The target is an HTH-type transcriptional regulator from bacteria.

Target sequence: MTSVNYPLLEEFQAKTVQEFSKTLEMFGLTSGDARLFIILYIHPFPMTLDDMSKASGKSKTSMSTGIRSLLEQGLVERVWVKGKRKDFYQANKNLYLSFLSSFIEKWIQQADEQKDNLERLQAEMAASNYELVEEGSAEEADLLYEKAEEMKVFQACVTEAFTKILALKEDEVN

Starting binder sequence: SDEEKEELLEELQEAYEEALEEMNDAADDVADAIQNGDSDFEIMEAMKRLQKAVMNAQKILLIKLAAQ

Predicted structure:
């Protein structure tokens, strides 16, 4: 919660949000999501949509869209405040572990999706072997099959490297 | 030409294997930073290096596949 009596502090807070959001944007968050997450992170108490709108200078509708996105990514949580009927939100307590988990899970999901798609393509090539031989392209299809295999191996290496980091998250859950 | 292509592919394979090792080392550095309780800033810097190492390994792989 910012006070009208501290305009210099508010300026420094805004500049801090701007700098911290650049790092999150490098990891694939939109500029809006990164800014909203950092606002919630540096704020000392859970925030309503109205609080977020005031802090960001953006509409409640924009904040509602951004908070839904951050909830889906696991970067924020909804909290209940006794005696209040409005929804409150706060950044997840383990900021970088929550961010790393969300980012790493997206990379693993994309790697697994690519592996699955390449497996389907390879199966289609194998099922089409007769037609490929008849059109005279079986050797090029075999090379393409081998290239797909190497890309699948690369994605497995990425997944293995990133899974080591996810194992640390599971230990923290207790 | 064929001999030059084979030599290029061998060099690309070696560069790719080195890039994979660097990627794994960078992932270990992230895990170590978290386990050692390093600052959030240091963990984020390790993550930047990991992301860069993954992109570099992928780049070399794509160049190798295009050369085949």
């Amino acid at each position: 919660m910012t006070s009208v009596n501290y305009p210099l502090l508010e300026e420094f807070q805004a500049k801090t949000v701007q700098e911290f959001s650049k790092t999150l944007e490098m990891f694939g968050l939109t500029s809006g999501d990164a800014r909203l997450f950092i606002i919630l992170y540096i704020h000392p108490f859970p925030m309503t949509l109205d609080d977020m709108s005031k802090a960001s200078g953006k509409s409640k509708t924009s904040m509602s869209t951004g908070i839904r996105s951050l909830l889906e990514q696991g970067l924020v949580e909804r909290v209940w405040v006794k005696g209040k009927r409005k929804d409150f939100y706060q950044a997840n307590k383990n900021l970088y572990l929550s961010f790393l988990s969300s980012f790493i899970e997206k990379w693993i999901q994309q790697a697994d999706e690519q592996k699955d798609n390449l497996e389907r393509l390879q199966a289609e090539m194998a099922a089409s072997n007769y037609e490929l031989v008849e059109e005279g392209s079986a050797e090029e299809a075999d090379l393409l099959y081998e290239k797909a295999e190497e890309m699948k191996v690369f994605q497995a290496c990425v997944t293995e490297a990133f899974t080591k980091i996810l194992a640390l998250k599971e230990d923290e859950v207790n | 030409s064929d001999e030059e292509k084979e030599e290029l592919l061998e060099e690309l394979q070696e560069a790719y294997e080195e890039a994979l090792e660097e990627m794994n080392d960078a992932a270990d550095d992230v895990a170590d930073a978290i386990q050692n309780g390093d600052s959030d800033f240091e963990i984020m810097e390790a993550m930047k290096r990991l992301q860069k190492a993954v992109m570099n390994a992928q780049k070399i792989l794509l160049i190798k596949l295009a050369a085949q």

All structures and binding outcomes here are computed, and none has been tested by experiment.

The first variant, D28S+Q58W, is predicted to have lower affinity than the starting binder, which serves as the initial baseline. In binder helix 1, S28 trades a salt bridge with target K164 for a hydrogen bond. In helix 2, W58 keeps the contact with target F154 and adds M151, while binder Q35 loses target L168. The weaker polar link or the bulky ring may be responsible, and neither replacement is kept.

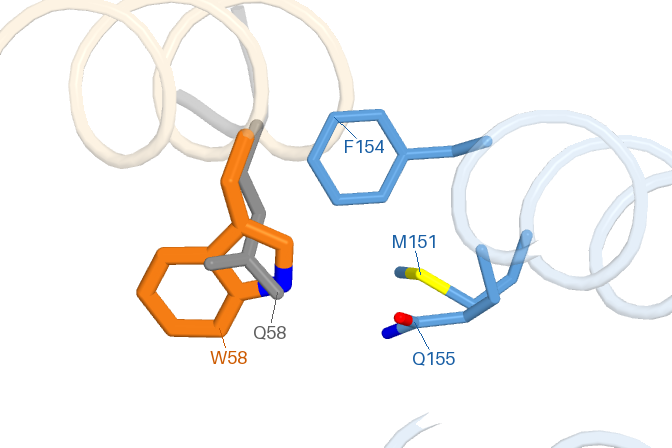
Q58W beside target M151, F154 and Q155, with the old side chain in gray, the new one in orange and target residues in blue. The close-ups each come from a single predicted structure, whose polar contacts are dashed; the text follows the consensus of the predictions, so the two can differ.

Q51L+L65Y appears favorable to binding in the prediction. In helix 2, Q51 hydrogen-bonds to the backbone of target M26 and lies against F27 and F103. L51 gives up that bond but touches all of these residues and W107, a greasy pocket that plausibly suits leucine better than an amide. Y65 keeps the backbone hydrogen bond to target K147 but loses contact with E150. Both replacements enter the baseline.

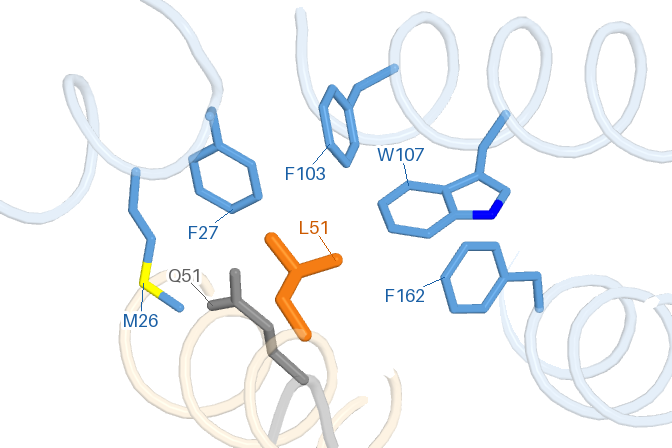
Q51L with target M26, F27, F103, W107 and F162.

The A27F+Q58W variant is expected to bind far less avidly than the baseline. Binder A27 rests against target A161, whereas the larger phenylalanine also reaches K164 and I165, and the neighboring salt bridge from binder D28 to K164 disappears. W58 again adds target M151. The ring at 27 may crowd a closely fitting stretch of helix 1, although W58 could share the blame.

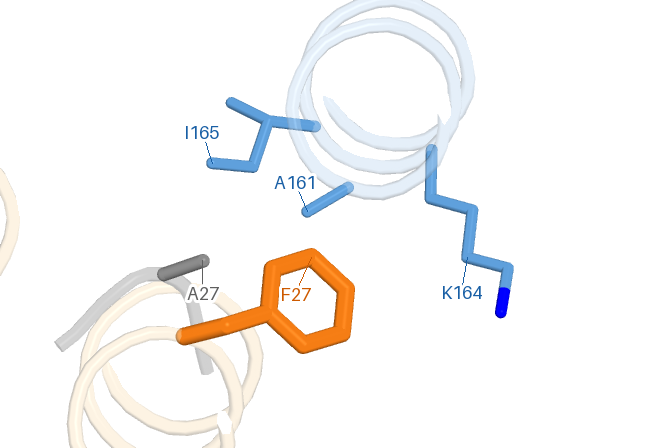
A27F with target A161, K164 and I165.

With M23Y+F41A+Q58Y+Q68Y, the binder is predicted to underperform the baseline by a wide margin. No reliable bound structure emerges, so the new contacts are unknown. In the baseline, M23 lies against target C157 and V158, F41 against T16 and F20, Q58 against F154, and the terminal Q68 against K147. Adding bulky tyrosines while removing a phenyl ring may spoil the fit in several places.

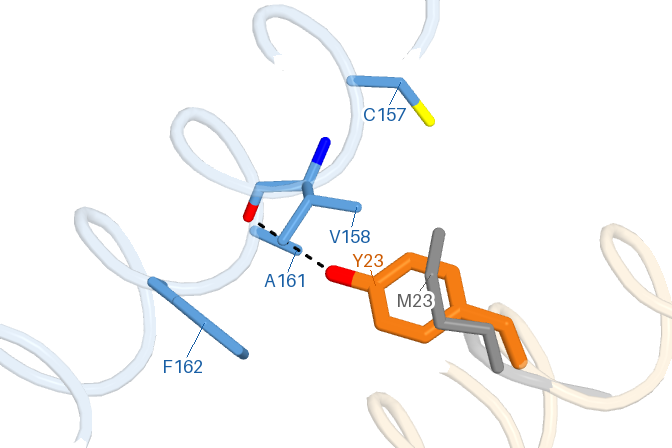
M23Y with target C157, V158, A161 and F162.

The computed verdict on L51V+L61Y is greatly reduced binding. This variant also cannot be placed on the target with confidence. Valine shortens the side chain in the pocket around target F27 and F103, and tyrosine enlarges the one that meets E150, M151 and F154. This pair alone does not show which change matters more.

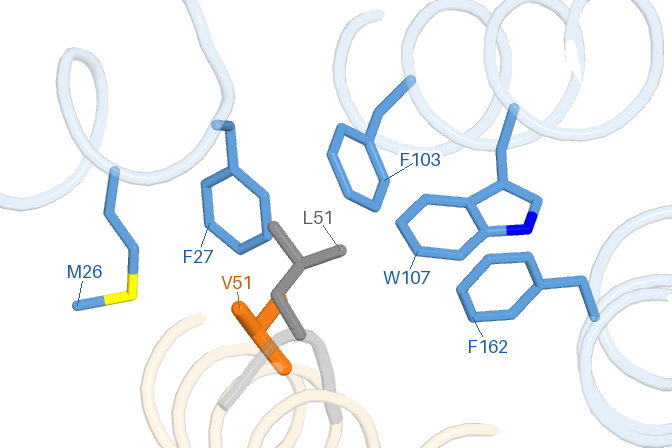
L51V with target M26, F27, F103, W107 and F162.

Within the binder, E45T+M47I+L51M+V54I sharply decreases predicted affinity. T45 loses the hydrogen bond to target T23. M47 reaches target F27, L100, F103, I104 and F162, but the shorter, branched isoleucine keeps only F27 and L100. M51 loses target M26 and W107, while I54 has the same partners as valine. Thinner packing in the hydrophobic center is a likely cause.

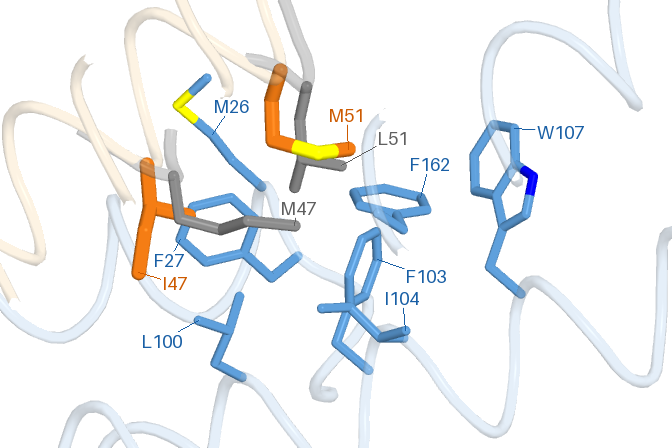
L51M and M47I with target M26, F27, L100, F103, I104, W107 and F162.

Placed in the baseline, A31V+F41M+K52L+Y65Q seems to favor binding in the model. A31 only grazes target I165 and L168, whereas valine sits firmly against them and K164. Q65 retains the backbone bond to target K147 and adds hydrogen bonds to that residue's backbone and to E150. M41 keeps target F20 but loses T16, and L52, like the lysine before it, touches M26. Closer packing and added polar bonds could both contribute, and all four replacements are carried forward.

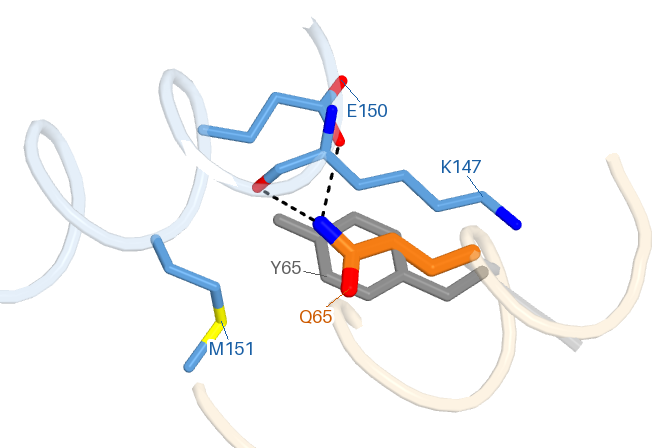
Y65Q with target K147, E150 and M151.

The Q65L+Q68M variant is expected to bind about as well as the baseline. L65 gives up the hydrogen bonds that glutamine added, but lies against target K147, E150 and M151. At the binder's C-terminus, M68 turns a glancing approach into contact with target L143, E146 and K147. Nonpolar contact may offset the lost bonds, and the baseline is unchanged.

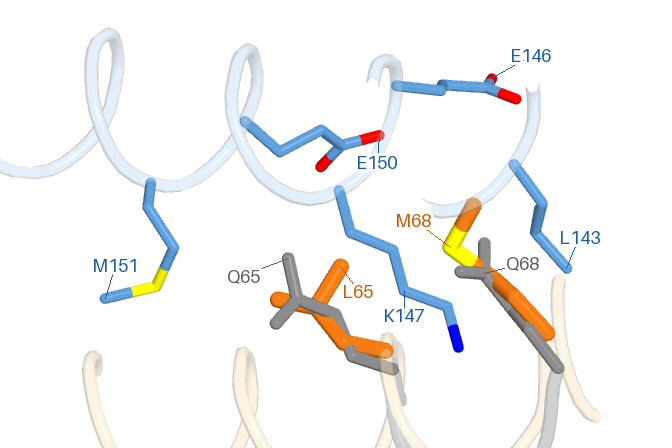
Q65L and Q68M with target L143, E146, K147, E150 and M151.

With A27G+V54I included, the binder is predicted to track the baseline closely. G27 loses target A161 and only brushes I165, while I54 meets W107, V158 and F162 as valine does. The alanine methyl group therefore seems dispensable, and position 54 appears to have room for a slightly larger side chain. The pair is not adopted.

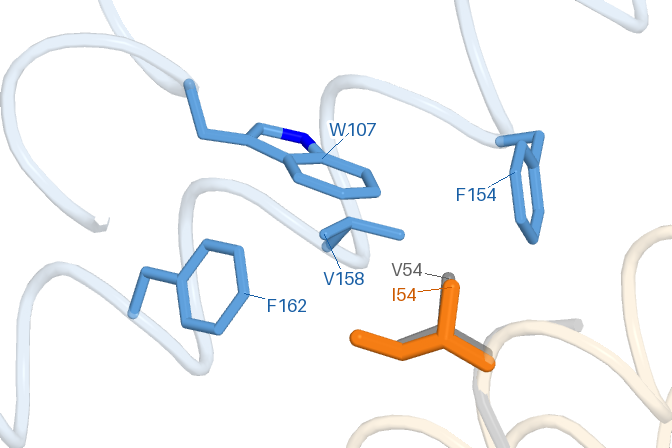
V54I with target W107, F154, V158 and F162.

For I34T+D40E+M47T+Q65D, the predicted result is much weaker binding. T34 loses target Y96, E40 makes no lasting contact where aspartate touched L95, and T47 retains only L100 from the broad hydrophobic patch that methionine covered. D65 brings a negative charge close to target E150, in place of a hydrogen bond. Lost nonpolar packing and charge repulsion probably both count against this variant.

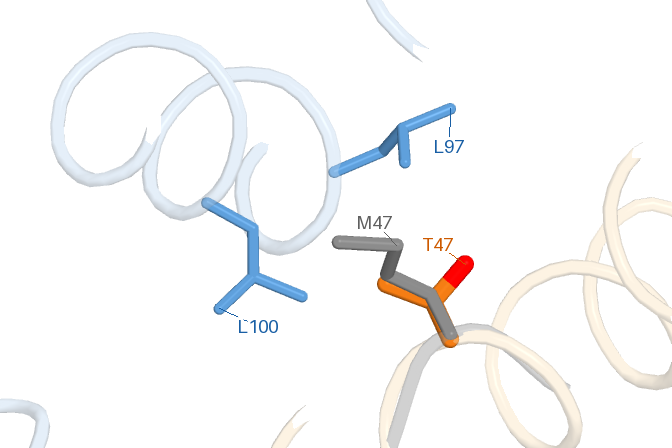
M47T with target L97 and L100, showing the old binder laid onto the new pose.

The K48R+L51V change leaves predicted affinity essentially unaltered. R48 keeps target M26 and adds T23, and V51 contacts M26, F27, F103 and W107. Valine can thus occupy this pocket, at least alongside R48 in the current baseline. That casts suspicion on L61Y in the earlier L51V+L61Y variant. The baseline retains K48 and L51.

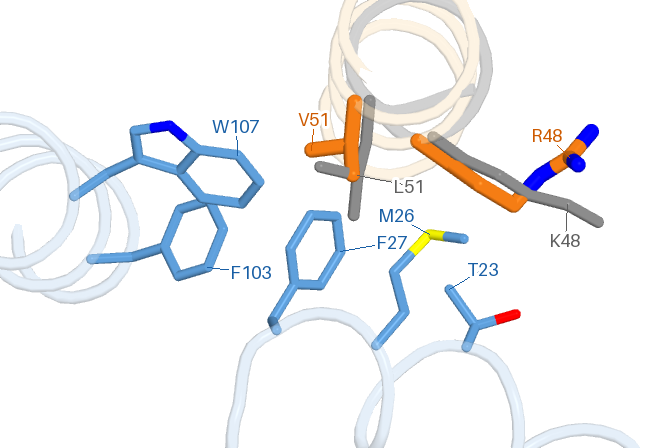
L51V and K48R with target T23, M26, F27, F103 and W107.

In the model, V30F+D40Q appears unfavorable to binding. F30 keeps target I165 and adds Y96, while Q40 exchanges contact with L95 for a hydrogen bond to the K93 backbone. Meanwhile, binder M44 loses target F27, F99 and L100. The new contacts may come at the price of drawing the start of helix 2 away from its hydrophobic site.

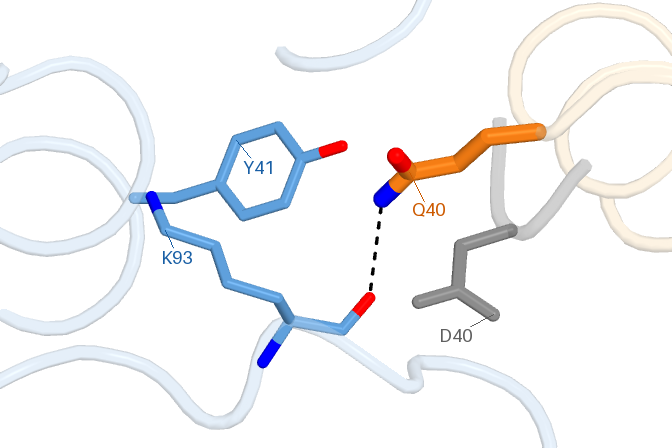
D40Q with target Y41 and K93, showing the old binder laid onto the new pose.

The I34N+L51R variant should, by prediction, bind far more weakly than the baseline. N34 loses target Y96, and R51 keeps only M26, leaving F27 and F103. Nearby, binder V31 loses target I165 and Q35 loses L168. Both replacements put polar groups at nonpolar sites, and a charged arginine is probably an especially poor match for the aromatic pocket.

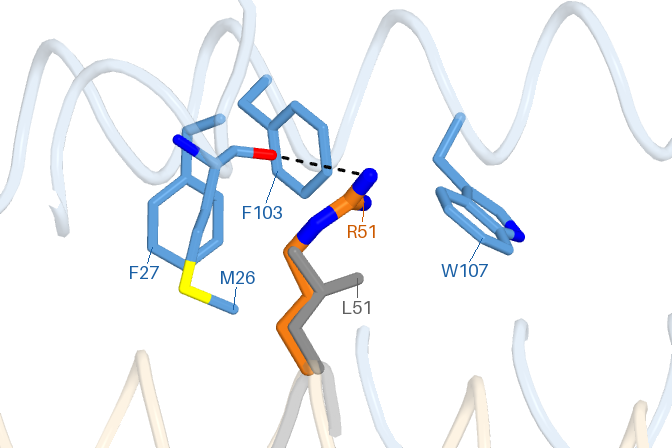
L51R with target M26, F27, F103 and W107.

A binder carrying D28E+L61Y is expected to underperform the baseline. E28 preserves the salt bridge with target K164. Y61 gains a hydrogen bond to the backbone of target M151 but loses F154. In addition, binder K64 loses its salt bridge with target E150, and Q65 its backbone bond to K147. Both variants containing Y61 fare worse, which suggests that the ring unsettles the end of helix 2.

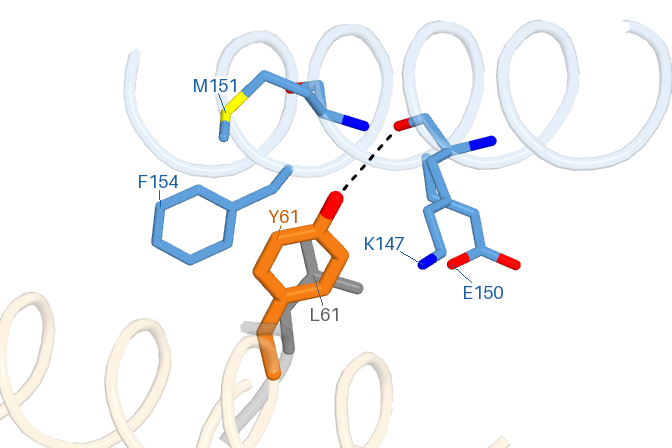
L61Y with target K147, E150, M151 and F154.

The modelled verdict on I34L+Q65R is reduced binding. L34 touches target Y96 and L168, as isoleucine does. R65 lies against target K147 and E150 but forms no salt bridge and keeps none of the hydrogen bonds at this position. These include the backbone bond that leucine preserved, so its loss may matter, although a subtler effect of L34 cannot be excluded.

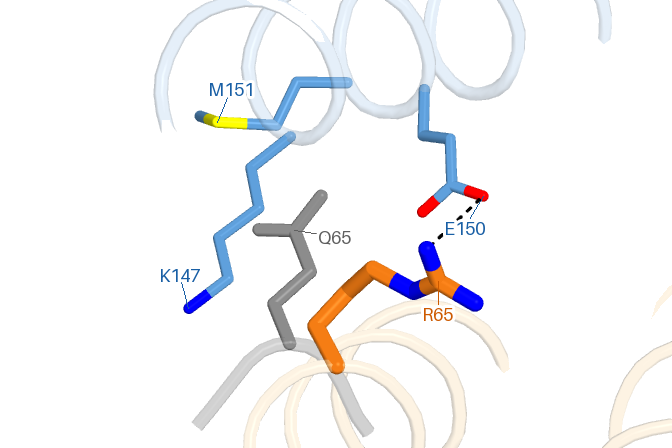
Q65R with target K147, E150 and M151.

Introducing L50Y+L51Y makes little difference to predicted affinity. Y50 keeps target F162, and Y51 keeps M26, F27 and F103 while adding W107. Binder M23 and V54 gain target F154, but A27 loses A161 and D28 loses its salt bridge with K164. The center seems to accept aromatic rings, with gains and losses roughly balancing, and the baseline stands.

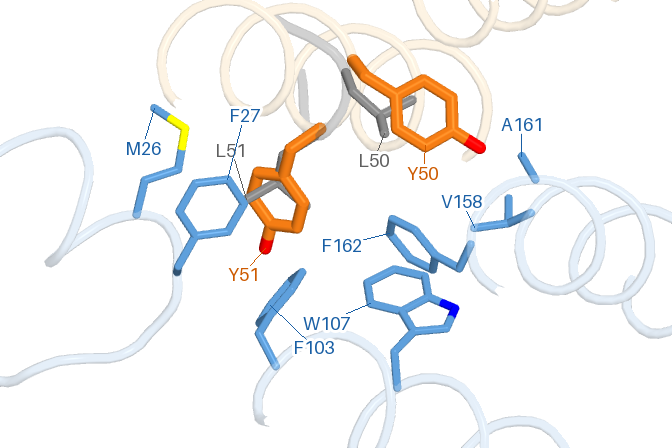
L51Y and L50Y with target M26, F27, F103, W107, V158, A161 and F162.

M44L+Q58K is predicted to favor binding. L44 keeps target F27 and F99 and picks up L24 while releasing F20, T23 and L100. Around it, binder M41 gains target T23 and L24, and E45 regains its hydrogen bond to T23. K58 adds target M151 to F154, but so did tryptophan, so that contact alone does not explain the gain. A better seating of helix 2 or the slimness of lysine may contribute, and both replacements are kept.

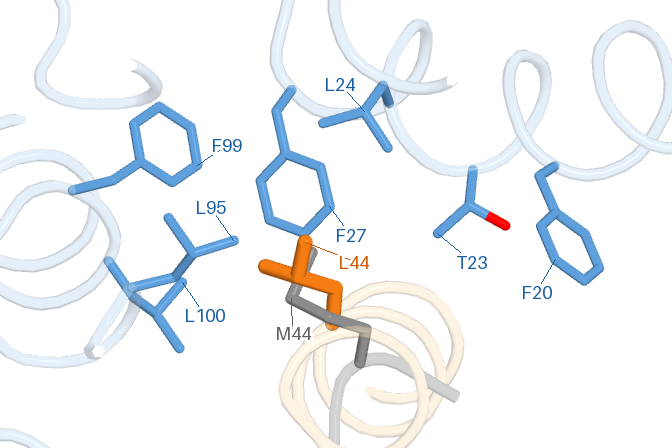
M44L with target F20, T23, L24, F27, L95, F99 and L100.

The best design overall is this last baseline, A31V+F41M+M44L+Q51L+K52L+Q58K+L65Q relative to the start. It is predicted to bind far better than the starting binder, and its interface is modelled with confidence.

Final binder sequence: SDEEKEELLEELQEAYEEALEEMNDAADDVVDAIQNGDSDMEILEAMKRLLLAVMNAKKILLIKQAAQ

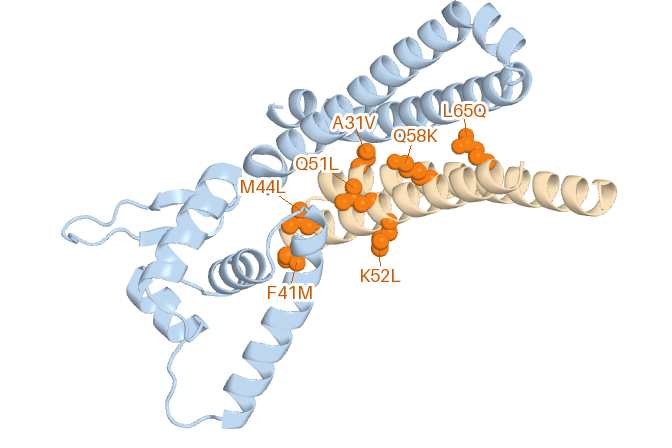
The final complex, with the target in pale blue, the binder in pale orange and side chains that differ from the start as orange spheres.

The predictions favor a binder that covers this target's hydrophobic surface and adds polar bonds at its edges, though no replacement was tried alone. Helix 2 carries the center. Binder position 47 favors a long, flexible methionine that spans target F27, L100, I104 and F162. Position 51 favors an uncharged, hydrophobic side chain against F27, F103 and W107, with leucine retained and valine or tyrosine tolerated in some combinations. Binder M41 and L44 cover the patch around target F20, L24 and F99, valine or isoleucine at 54 meets V158 and F162, and K58 and L61 lie against M151 and F154.

Along helix 1, the predictions favor a small residue at 27 and aliphatic side chains at 23, 30, 31 and 34, facing target V158, I165, L168 and Y96. At the edges, the best design pairs binder D28 with target K164, K64 with E150, and Q65 with K147 and E150, although leucine at 65 does about as well alongside M68. The changes to avoid, judging by the variants predicted to bind worse, are aromatic rings at 23, 27, 30, 58 or 61, shorter side chains at 47, polar residues at 34, arginine at 51, and aspartate or arginine at 65.